Antibody variants against a RusA family endodeoxyribonuclease

The target is a RusA family crossover junction endodeoxyribonuclease from Pseudomonadota.

Target sequence: MIILPHPVSANRYWRTFRNRTVRSAEANQYRKDAQFAFLLAKGQKHAGPVRVSIQFHPRTNKDGSASKMRLDIDNVIKVALDALNGLAYEDDKQIVAVSAELAGPVPHGGLTVTVEAA

Starting antibody Fv, with heavy (HC) and light (LC) chains each numbered sequentially: VH: QVQLVQSGGGVVQPRRSLRLSCAASGFTFSSYTFHWVRQAPGKGLEWVAVINVDGDLTYYADSVKGRFTVSRDNSKNTLYLQMNSLRAEDTSVYYCARADDLYDSSGRVVGVAATWGQGTLVTVSS VL: QPVLTQPPSASGSPGQRVTISCSGSSSDIGRYYINWYQQLPGTAPKLLIYSNNQRPSGVPDRFSGSKSGTSASLAISGLQSEDEAVYYCAALIFFFGQAVVFGGGTKLTVL

All structures and outcomes described here are computed predictions, and none has been tested experimentally.

The first variant combines HC V50T with LC Y33G. All told, it is predicted to bind far more weakly than the starting design, which remains the reference, the design to beat. HC V50 rests against target F36, while LC Y33 has no stable contact. The variant cannot be placed reliably, so neither substitution can be singled out.

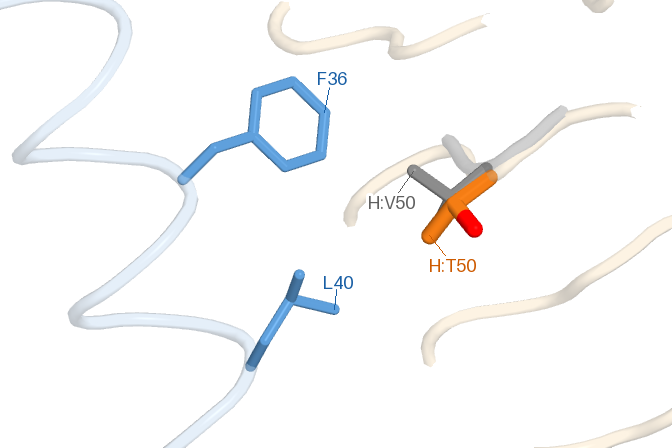
HC V50T overlaid on the earlier pose near target F36 and L40, with the old side chain gray, the new one orange and target residues blue. Dashes in these pictures mark polar contacts in a single prediction; the text goes by what most predictions agree on, which may be fewer bonds.

With HC A99M, LC D28F and LC V100L, the modelled interface is likely better than that of the reference. The longer HC M99 reaches target K42, and LC A99 gains contact with target L40. LC D28 only grazed target V106, and neither LC F28 nor LC L100 has a steady partner in this model. Added packing may explain the gain, and all three substitutions carry forward.

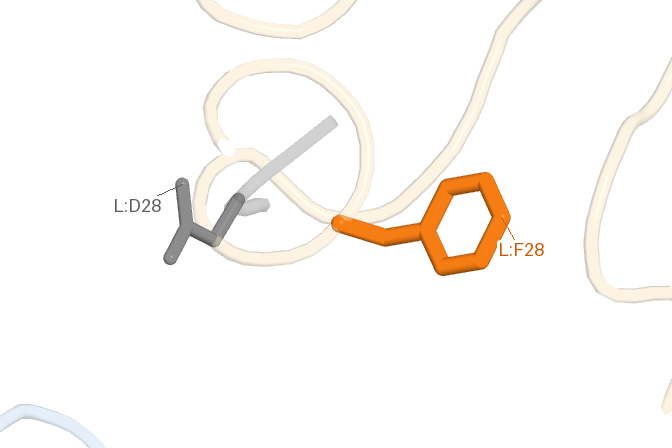
LC D28F, with the old binder overlaid on the new pose and no target residue close enough to draw.

If HC V110L, LC I93Y and LC F94R are tested together, they should come out far behind the reference. The first two positions were marginal contacts, but LC F94 lay against target P5, D33, F36 and A37. Arginine plausibly suits this largely nonpolar patch poorly, though no dependable pose emerges to show it.

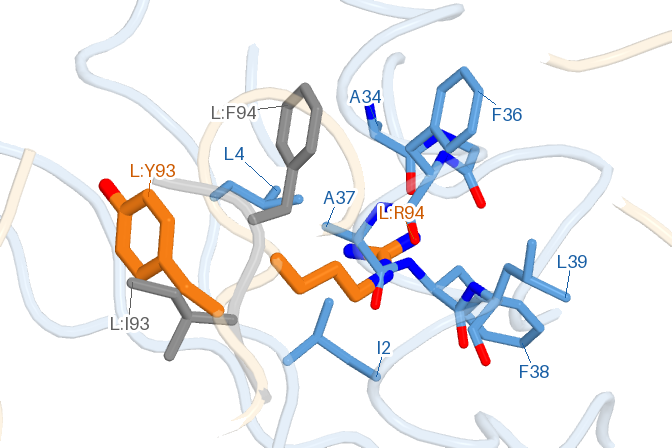
LC F94R and LC I93Y overlaid on the earlier pose near target F36, A37 and L39.

With HC N52D and LC Y33G, the predicted hold on the target tightens, making this the new reference. HC position 52 skims target L39 before and after, and LC position 33 still has no stable contact. LC F94 picks up target L40, but the contacts otherwise explain little. LC Y33G is evidently tolerable in this setting.

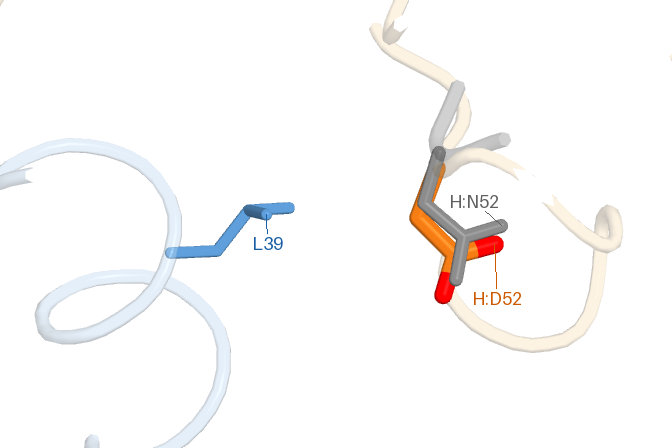
HC N52D beside target L39.

Relative to the reference, HC V50T with HC Y103R seems to favor complex formation in the model, and both are kept. Threonine, similar in size to valine, preserves the contact with target F36, while HC position 103 remains without a steady partner. HC Y59 now meets target K32 and hydrogen-bonds to target D33, and LC A99 reaches target F36. These gains may outweigh the loss of HC V109 against target K42 and LC F94 against target L40. Both substitutions from the first variant are now present, so their effect appears to depend on context.

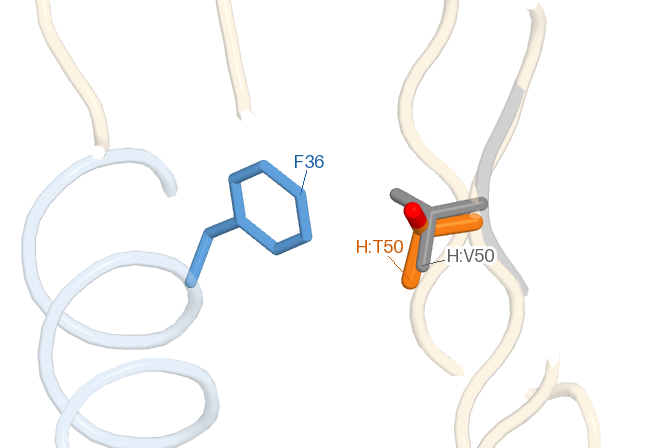
HC V50T beside target F36.

The variant carrying HC T50Q, LC Y32F and LC A99S is predicted to bind far more weakly. In the reference, HC T50 and LC A99 both touch target F36, and LC Y32 touches target I3. A longer amide and an added hydroxyl may be poor neighbors for the target's phenyl ring, but the variant's placement is too uncertain to tell.

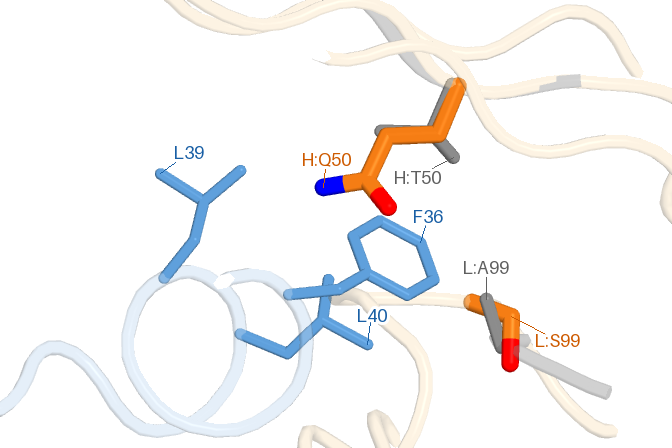
LC A99S and HC T50Q overlaid on the earlier pose near target F36, L39 and L40.

For HC D52N, HC M99Q and LC F28D, the computed interface is likely far worse, and no reliable pose results. The HC positions make only glancing contacts in the reference, whereas LC F28 has by now settled against target I3, H57, V106 and G110. Exchanging that ring for a small, charged side chain is a plausible cause.

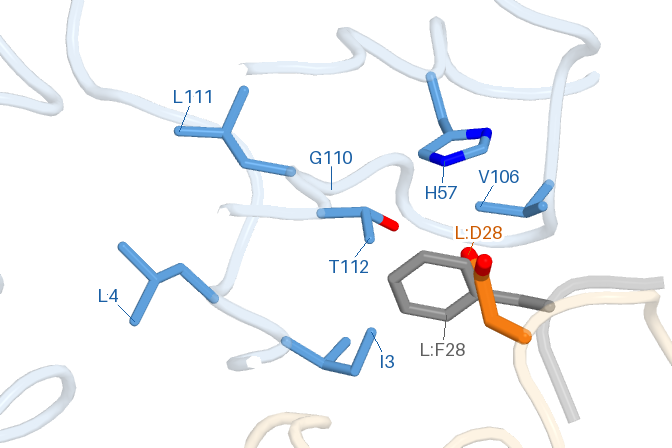
LC F28D overlaid on the earlier pose near target I3, H57, V106 and G110.

If tested, HC T50V with LC F28D and LC A99V should fall behind the reference. Both new valines maintain contact with target F36, but LC D28 keeps only target V106 from the patch the ring covered. HC Y59 also loses target K32, and a new contact between LC Y32 and target L40 apparently does not compensate.

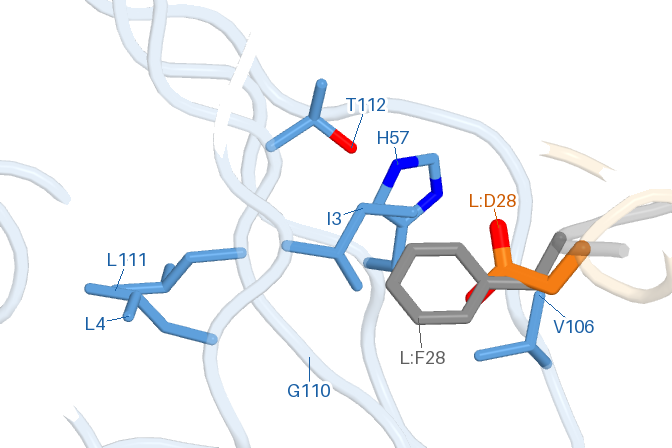
LC F28D among target I3, H57, V106 and G110.

With just HC T50V and LC F28D, the predicted hold loosens greatly. HC V50 still meets target F36, but LC D28 merely brushes its patch, and HC Y59 loses its hydrogen bond to target D33. LC Y32 gains target A41 and a hydrogen bond to the target I3 backbone, while LC F95 also reaches I3. The preceding variant differs only by LC A99V, so that valine seems to soften the loss in this background.

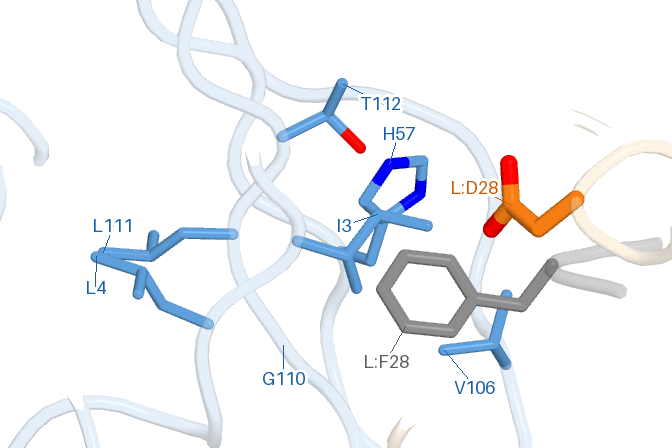
LC F28D near target I3, H57, V106 and T112.

Together, HC T50G, HC L57S and HC Y59G are predicted to strongly disfavor complex formation. All three original side chains touch target F36, and between them HC L57 and HC Y59 also engage target K32, D33 and Q35. Shrinking them probably removes much of the surface that cradles this helix, and the model finds no convincing arrangement.

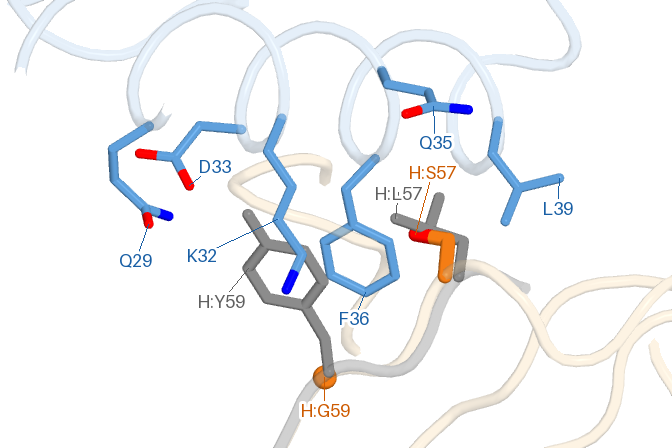
HC L57S and HC Y59G overlaid on the earlier pose near target K32, D33, Q35 and F36.

All told, the variant with HC T50L, LC F94V and LC F95Y is expected to bind far more weakly. HC L50 retains target F36, and LC Y95 stays peripheral. The smaller LC V94 keeps target F36 and A37 but gives up P5 and D33, while LC F28 loses target I3, H57 and V106. Reduced aromatic packing at both sites may account for the drop.

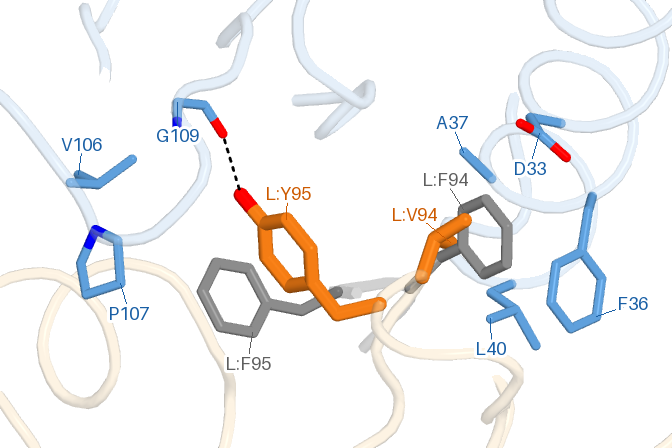
LC F94V and LC F95Y near target D33, F36, A37 and P107.

The modelled interface for LC L92V with LC F95W is likely worse than that of the reference. Valine still reaches target L40. Where phenylalanine only grazed target P107, tryptophan hydrogen-bonds to its backbone and leans on target V106, and LC F94 and LC A99 gain target L40. However, LC F28 again loses target I3, H57 and V106, suggesting that the bulky indole gains its contacts at that ring's expense.

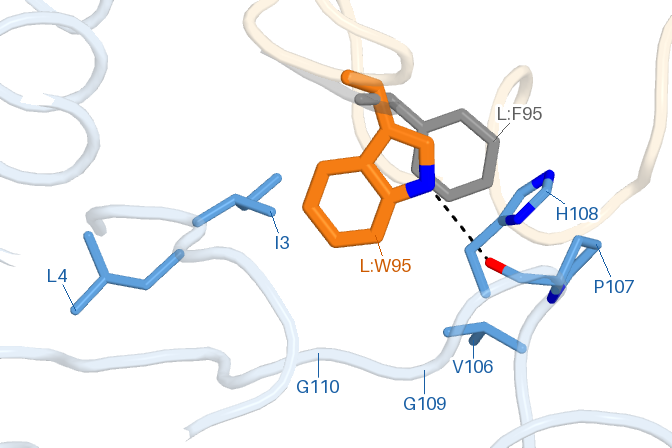
LC F95W near target V106, P107 and H108.

In a test, HC V109I with LC L92A should trail the reference by a wide margin. HC V109 sits at the fringe of target K42, while LC L92 rests on target L40. Alanine may leave a gap there, but without a trustworthy pose the cause stays open.

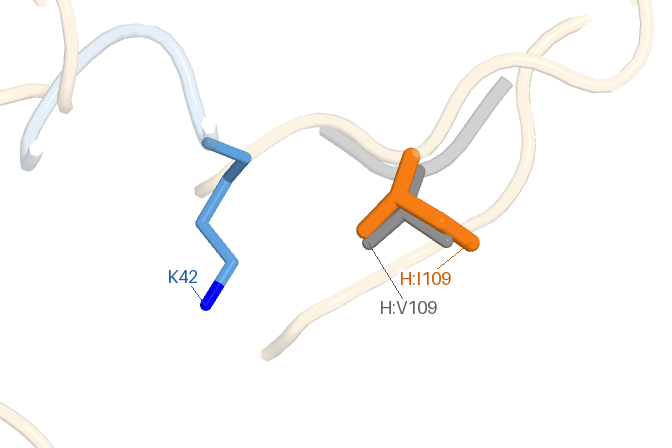
HC V109I overlaid on the earlier pose beside target K42.

With HC D52M and HC L57F, the computed hold loosens sharply. HC D52 hardly engaged target L39, whereas HC L57 fitted against target K32, Q35 and F36. The larger side chains might crowd the helix, although the variant cannot be positioned with confidence.

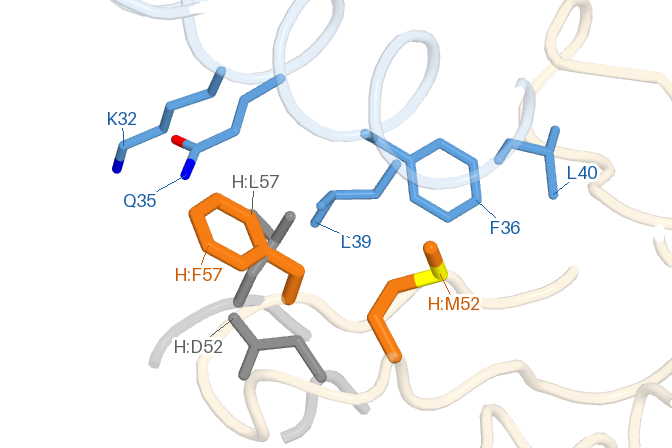
HC L57F and HC D52M near target K32, Q35, F36 and L39.

Relative to the reference, HC L102F with LC F95N is predicted to favor complex formation, and both carry forward. HC position 102 has no stable contact either way, and LC N95, like the phenylalanine before it, only skims the loop around target P107. LC Y32 gains target M1 and A41 and a hydrogen bond to the target I3 backbone, while LC L92 loses target L40. The benefit therefore looks indirect, perhaps from a reseating of the light chain.

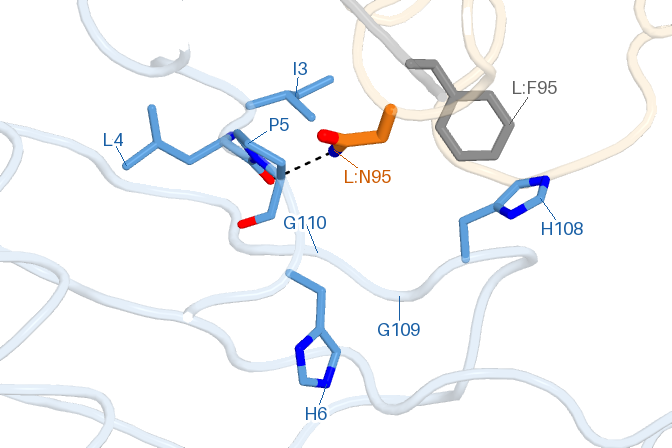
LC F95N near target P5, H108 and G109.

This variant is the best overall, with a confidently modelled interface and far better predicted binding than the start. It carries HC V50T, N52D, A99M, L102F and Y103R, together with LC D28F, Y33G, F95N and V100L.

Its sequence: VH: QVQLVQSGGGVVQPRRSLRLSCAASGFTFSSYTFHWVRQAPGKGLEWVATIDVDGDLTYYADSVKGRFTVSRDNSKNTLYLQMNSLRAEDTSVYYCARMDDFRDSSGRVVGVAATWGQGTLVTVSS VL: QPVLTQPPSASGSPGQRVTISCSGSSSFIGRYGINWYQQLPGTAPKLLIYSNNQRPSGVPDRFSGSKSGTSASLAISGLQSEDEAVYYCAALIFNFGQALVFGGGTKLTVL

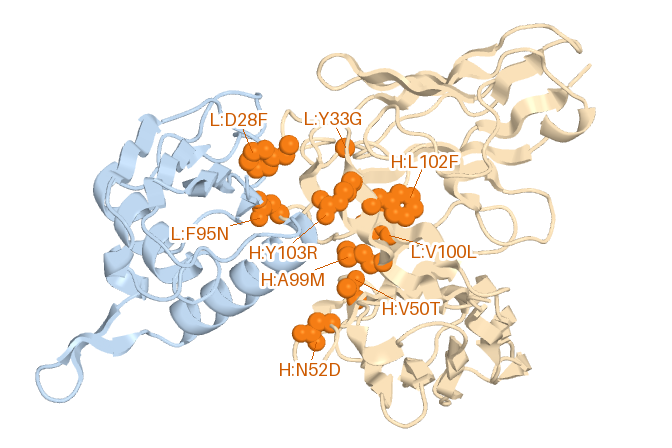
The whole final complex, with the target pale blue, the binder pale orange and side chains that differ from the start as orange spheres.

The predictions favor a binder that closely surrounds target F36 and its helix: a compact threonine at HC 50, leucine at HC 57, a tyrosine at HC 59 that can hydrogen-bond to target D33, phenylalanine at LC 94 and a small nonpolar residue at LC 99. Around target I3 they favor aromatic rings, with LC F28 extending to target H57 and V106 and LC Y32 bonding to the I3 backbone. Target K42 is held by packing from HC M99 and a salt bridge from HC D101.

They disfavor aspartate at LC 28, arginine or valine at LC 94, stripping or enlarging the HC side chains around target F36, and extra bulk at LC 95 that may displace LC F28. Because the substitutions came in groups, these preferences for individual positions remain inferences.